Client: How does a nanobody grip a helical surface where a few hydrophobic side chains lie among many acidic and basic ones? My target is an ESX-1 secretion-associated protein from Pseudonocardiaceae, possibly a single domain of it.

Target: MESDPHVGLARIADVTPRTSAELVSALTRLARMADEWSDVVRGLQEPTRRLVGSAAAASVSMAARRAEEAFLELEMTLGDAQAARRSLPLATPKGEDRRPVV

Starting nanobody: EVQLVESGGGLVQAGGSLRLSCAASGFTASNYTNYWYRQAPGKEREWVAAIKSNGIGFYADSVKGRFTISRDNSKNTVYLQMNSLKPEDTAVYYCNVRAILPSFTFLGYWGQGTQVTVSS

The predicted pose of the binder on its target:
């Protein structure tokens, strides 16, 4: 059931994150979905070119590109969210994220 | 242990070229998204380029058409080919890898950086 994208999206939409851990979990799931969705769409580019035409295939390629860009933005946001979480007063600033501080 | 080691920085005249390398150890770089960032003196670190596990490259607008990110899987190394360099490209360049594990744990690792200086 976790593999059904409609179930996964509905689960995320029903819960407003209240902690950074909950936000990181939601963003991580969305990033995974965007990456997986983009792979599926990109896999349809050649069948679309063959069965419909080159203009349609270019549109499919652009859709995949946009989803890949969304994935990258979410992954960058996750890095920032993880760093902020580790900077809370009760936690040591040094963590698994080895972002250069310099 | 995960390590990222950048090399290839240096001093170059405007219009010149450099190729940066990011040698990865302790993990397989092609399984994850690999990033290049840069930070100029007095400025915020900014994203430059990324290469996804599927090998497709993505670029910030300021470097599109001039920079190319690539990967050599046999050497576990990510490259940034920088052409038509401008003084505005002067910065410390960092490689970074980010991973989403099956447990939905997010991990990130940075290199130590390599200086690129572009003179007029």

Consultant: It has to cover the greasy patches without stranding the charges around them. The structures here are models, and each verdict on stronger, weaker or unchanged binding comes from calculation, not measurement. Numbering is sequential along each chain. At the outset, the binder's Y35, W47, A50 and F58 cover target L72 and M76, while its CDR3 reaches from target T28 to Q82. Mutations are always in the binder, and each mutant is compared with the parent, the best design so far.

Client: What does S53Y/R98K do, in CDR2 and CDR3?

Consultant: The predicted effect is strongly positive, so this becomes the parent. S53 has no stable contact, whereas tyrosine hydrogen-bonds to target D35 and D39. Lysine gives up arginine's hydrogen bond to the target's E75 backbone but rests against both E75 and M76. The pose also shifts, and neither mutation can take the credit alone.

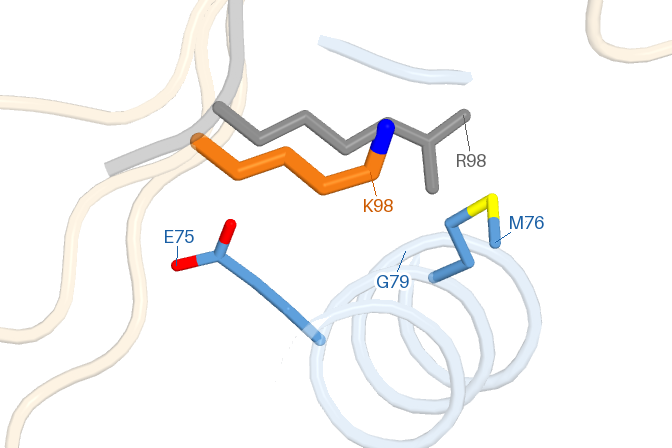
R98K near target E75, M76 and G79, with the old side chain gray, the new one orange and the target blue. Each close-up shows one of several predicted models, with close polar atoms joined by dashes; some don't hold up in repeat predictions, and the text doesn't count them.

Client: And I56F/L101Y, in the same two loops?

Consultant: It scores below the parent. Phenylalanine leans on target R42 as isoleucine does, and tyrosine firms up a marginal contact with target R32. The nanobody repositions, perhaps to accommodate the rings, but the contacts give no clear cause.

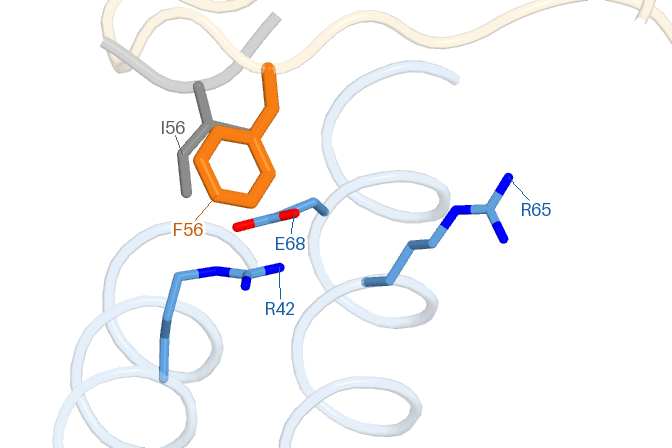
I56F with target R42, R65 and E68.

Client: What about F104W/F106M, both in CDR3?

Consultant: That is predicted to be deleterious. Tryptophan keeps phenylalanine's contacts with target T28, R29 and R32 and adds a hydrogen bond to E2. Methionine trades target G79 for E75 and a backbone hydrogen bond to Q82. The pose moves, and the added bonds bring no net benefit.

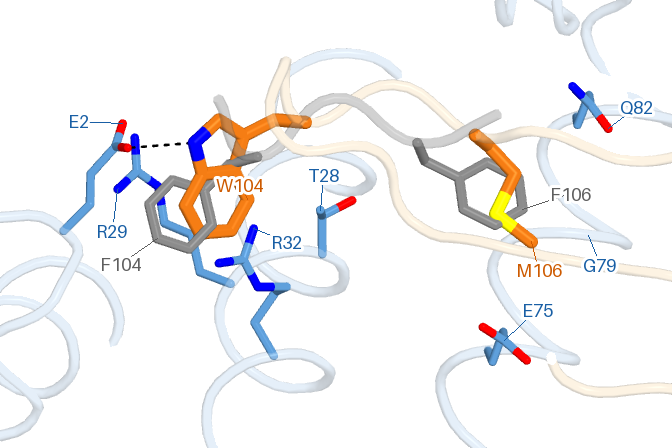
F104W/F106M with target E2, T28, R29, R32, E75, G79 and Q82.

Client: How does F104D/G108D fare?

Consultant: It scores above the parent and replaces it. D104 keeps target T28, lets go of R29 and forms a salt bridge with R32, while position 108 stays at the fringe near target Q82. Acidic groups plausibly suit this arginine-rich end of the site, though the two are not separated.

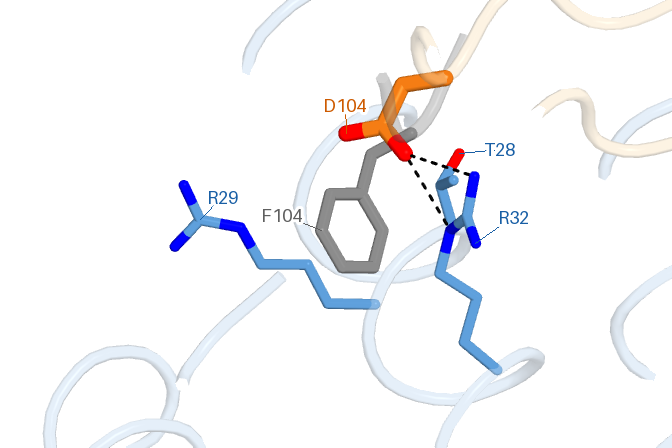
F104D with target T28, R29 and R32.

Client: Next, K98L/S103G?

Consultant: The predicted effect is strongly negative. Leucine still meets target E75 but loses M76, and it removes a positive charge beside that glutamate. Position 103 only grazes target R32 either way, although glycine might loosen the loop.

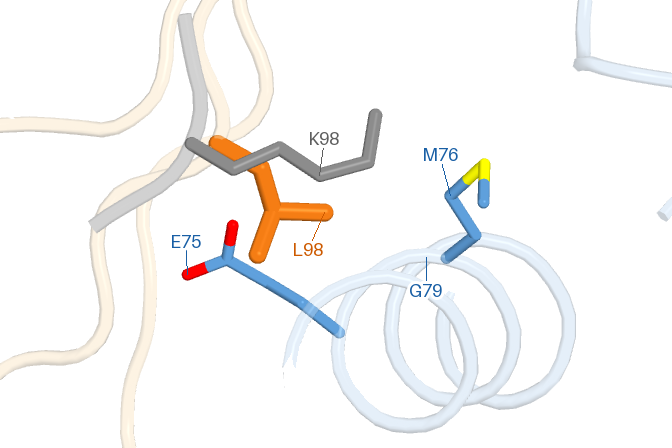
K98L with target E75, M76 and G79.

Client: And S103D/D104L?

Consultant: This pair is predicted to be neutral, so the parent stays. Leucine replaces the salt bridge with nonpolar contact along target T28, R29 and R32, while D103 loses serine's faint touch on R32. The bridge seems replaceable, at least with an acid next door.

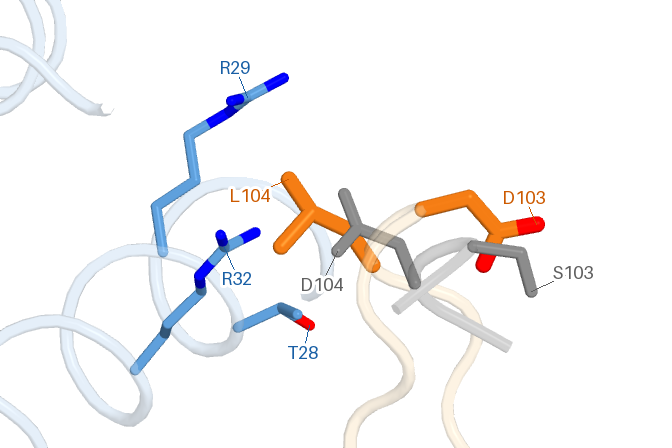
S103D/D104L with target T28, R29 and R32.

Client: What happens with T33G/D104N, in CDR1 and CDR3?

Consultant: The mutant scores below the parent. Glycine removes threonine's hydrogen bond to target E75, and asparagine reduces the salt bridge with target R32 to a hydrogen bond. Since leucine is tolerated at 104, I suspect the missing threonine hydroxyl more.

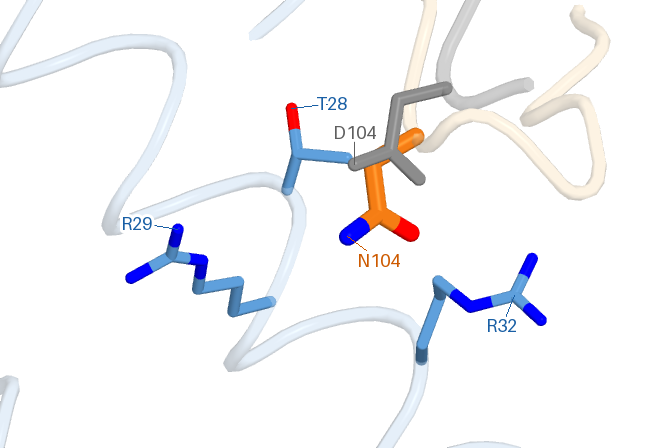
D104N with target T28, R29 and R32.

Client: What of Y53V/L101M?

Consultant: No real change is predicted, and the parent is kept. Valine abandons tyrosine's contacts with target D35 and D39, while methionine preserves a backbone hydrogen bond to target R32. Y53 may be dispensable, or a new hydrogen bond from binder N54 to target E68 may compensate.

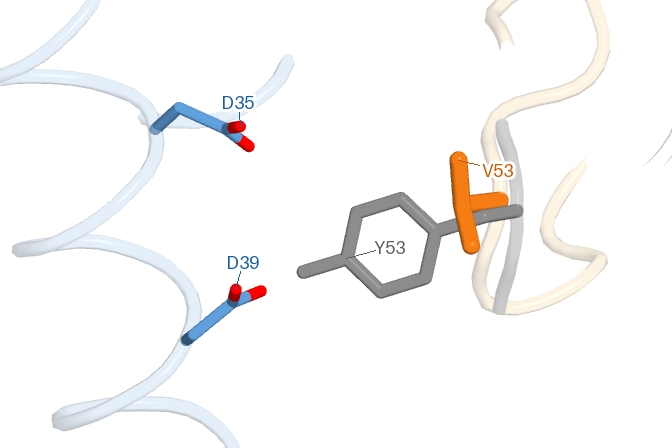
Y53V with target D35 and D39.

Client: How about F58K/D104Y?

Consultant: Its predicted effect is negative. F58 spreads across target R65, E68, E69 and L72, but lysine retains only L72, and neighbouring binder residues lose contacts too. Tyrosine lies along target T28, R29 and R32 without the salt bridge, much as leucine does, so the lost ring at 58 is the likelier cause.

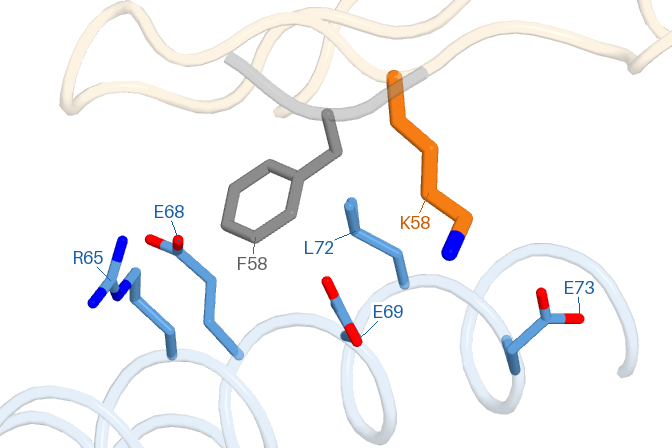
F58K with target R65, E68, E69, L72 and E73.

Client: And Y53K/K98S?

Consultant: The combination is predicted to be deleterious. K53 only brushes target D35 and loses tyrosine's hydrogen bond to D39. S98 keeps target E75 but not M76. Given that valine is tolerated at 53, the short, uncharged serine may matter more.

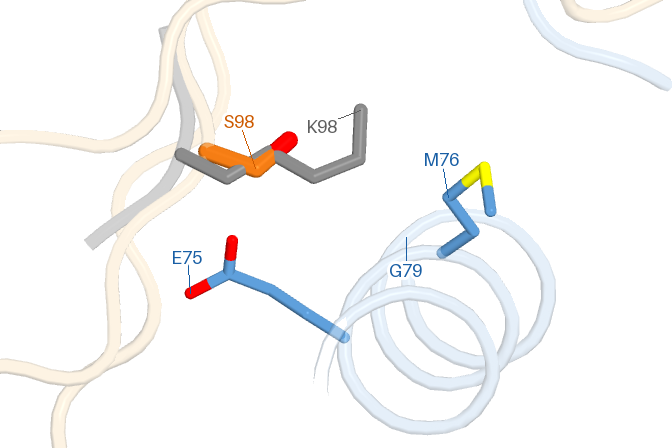
K98S with target E75, M76 and G79.

Client: What does Y35F/L101F do, in CDR1 and CDR3?

Consultant: It falls below the parent. F35 still covers target L72, E75 and M76 but lacks the hydroxyl that hydrogen-bonds to E75, probably a real cost beside a covered carboxylate. F101 keeps its backbone bond to target R32 and reaches the target's R98. The pose shifts as well, which blurs the blame.

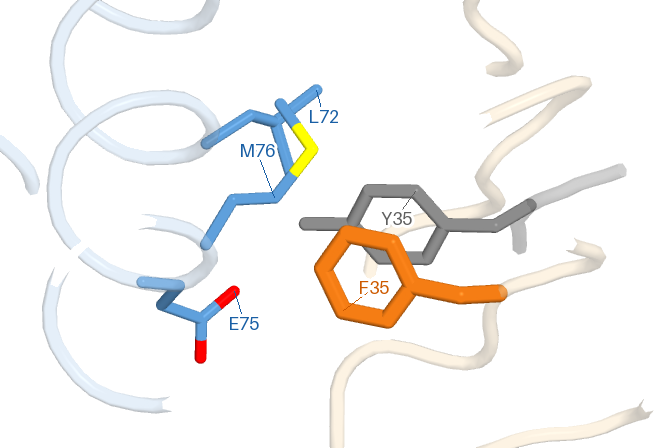
Y35F with target L72, E75 and M76.

Client: And I56R/D104Q?

Consultant: It scores level with the parent, which stays. R56 gains a salt bridge to target E68 but brings like charge close to R42. Glutamine gives up the bridge to target R32 and hardly reaches it or T28. Gains and losses may cancel.

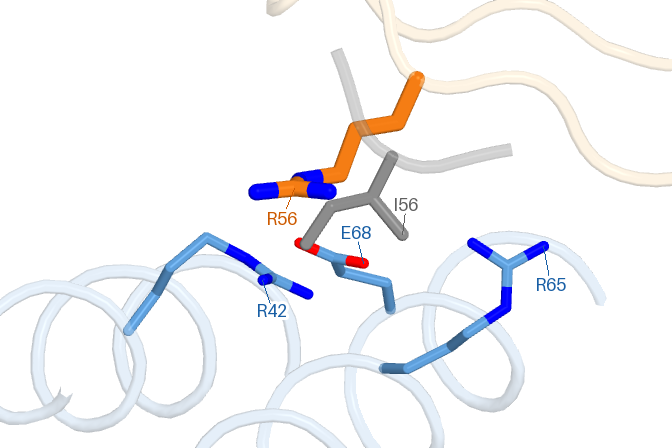
I56R with target R42, R65 and E68.

Client: What about Y32P/G57I, in CDR1 and CDR2?

Consultant: This is predicted to be beneficial, and it becomes the parent. Position 32 has no lasting target contact before or after, and 57 keeps its backbone hydrogen bond to target R65. Elsewhere, binder K52 gains a salt bridge to target E68 and binder W47 reaches L72, while binder I56 moves from R42 to E68 and K98 leaves M76. I infer an indirect effect, perhaps through stiffer loops.

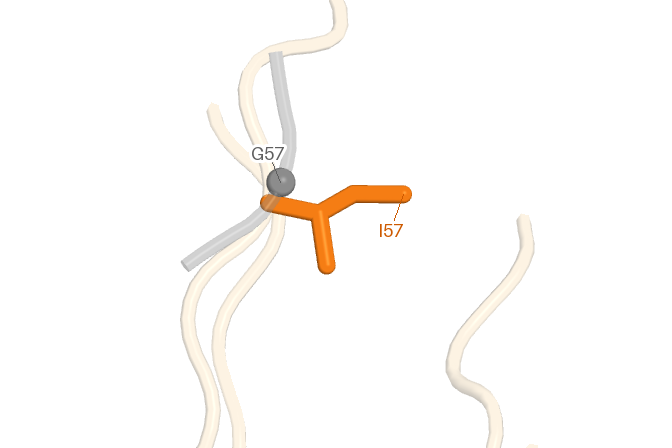
G57I, with no target residue close enough to be drawn.

Client: How does F58R/L101F compare?

Consultant: It scores far below the parent. Arginine forms a salt bridge with target E69, but it loses E68 and crowds the like-charged R65, whose hydrogen bond to the binder's I57 backbone disappears. Position 101 merely skims target R32 either way. A new salt bridge seems a poor substitute for the ring at 58.

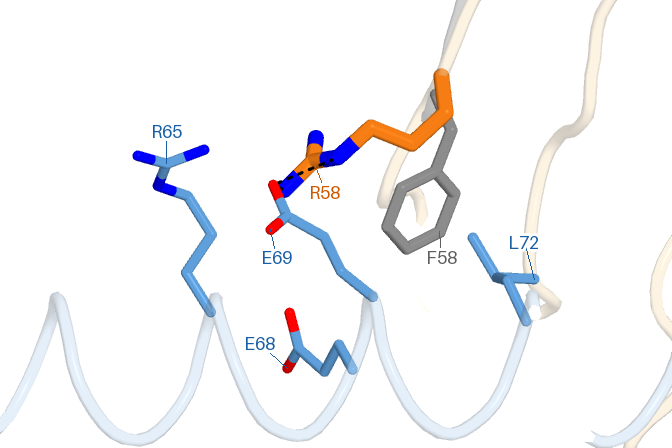
F58R with target R65, E68, E69 and L72.

Client: And K98S/L101Y?

Consultant: The predicted effect is negative. Serine touches target E75 as lysine does, and 101 remains marginal at target R32, while binder I100 loses target L78. As M76 is already out of lysine's reach, lost charge is a plausible explanation, though the ring at 101 could contribute.

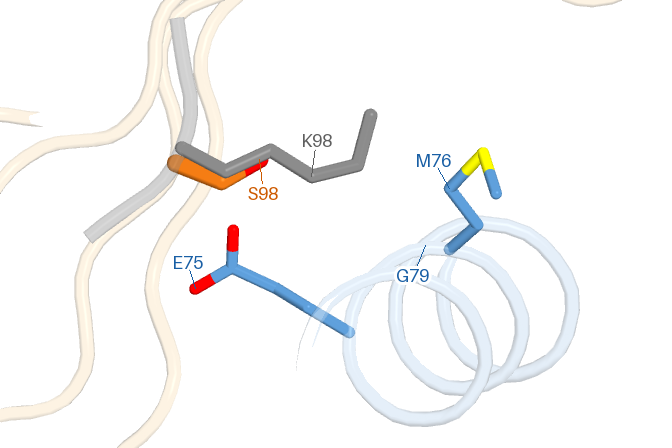
K98S with target E75, M76 and G79.

Client: What about F58H/L107W?

Consultant: That pair is predicted to be deleterious. Histidine holds target E69 and L72 but loses phenylalanine's R65 and E68. CDR3 position 107 makes no stable contact in either form, so the smaller, more polar ring is the main suspect.

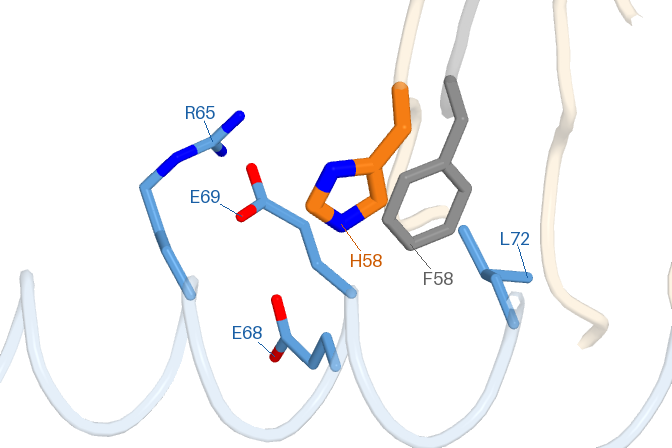
F58H with target R65, E68, E69 and L72.

Client: And I56Y/S103D?

Consultant: The predicted effect is neutral, leaving the parent in place. Tyrosine extends isoleucine's contact with target E68 to R42 and R65, while aspartate comes just within reach of target R32. More contact need not mean stronger predicted binding.

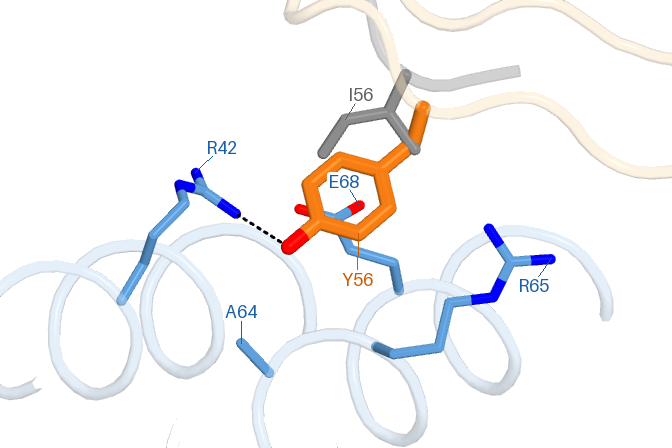
I56Y with target R42, A64, R65 and E68.

Client: Which design comes out best overall?

Consultant: The one carrying Y32P/S53Y/G57I/R98K/F104D/G108D. It scores far above the starting nanobody and its interface is confidently modelled, though real binding is unknown.

Final nanobody: EVQLVESGGGLVQAGGSLRLSCAASGFTASNPTNYWYRQAPGKEREWVAAIKYNGIIFYADSVKGRFTISRDNSKNTVYLQMNSLKPEDTAVYYCNVKAILPSDTFLDYWGQGTQVTVSS

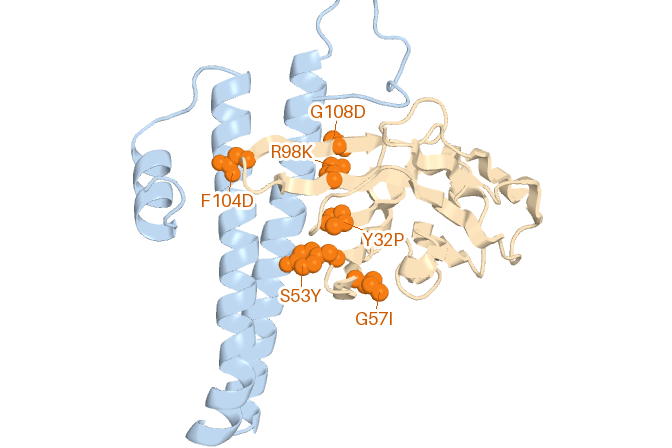
The final complex, with the target pale blue, the binder pale orange and side chains that differ from the start as orange spheres.

Client: So what does this target want from a binder?

Consultant: With the caution that the mutations come in pairs, the predictions favor nonpolar cover with well-placed polar partners. Binder Y35, W47, A50 and F58 cover target L72, with Y35 and W47 also on M76, while binder I100 and F106 flank target L78. Target E75 appears to want hydroxyls from binder T33 and Y35, plus lysine at 98 nearby. Binder K52 pairs with target D35 and E68. Aspartate at 104 suits target R32, although leucine and glutamine appear in neutral mutants, and positions 53 and 56 also allow some variety. P32 and I57 are favored together, possibly for loop shape.

The predictions argue against replacing F58 with a charged or polar residue, putting leucine or serine at 98, or removing the hydroxyls facing target E75. Aromatic rings at 101 also appear only in mutants that score below their parents.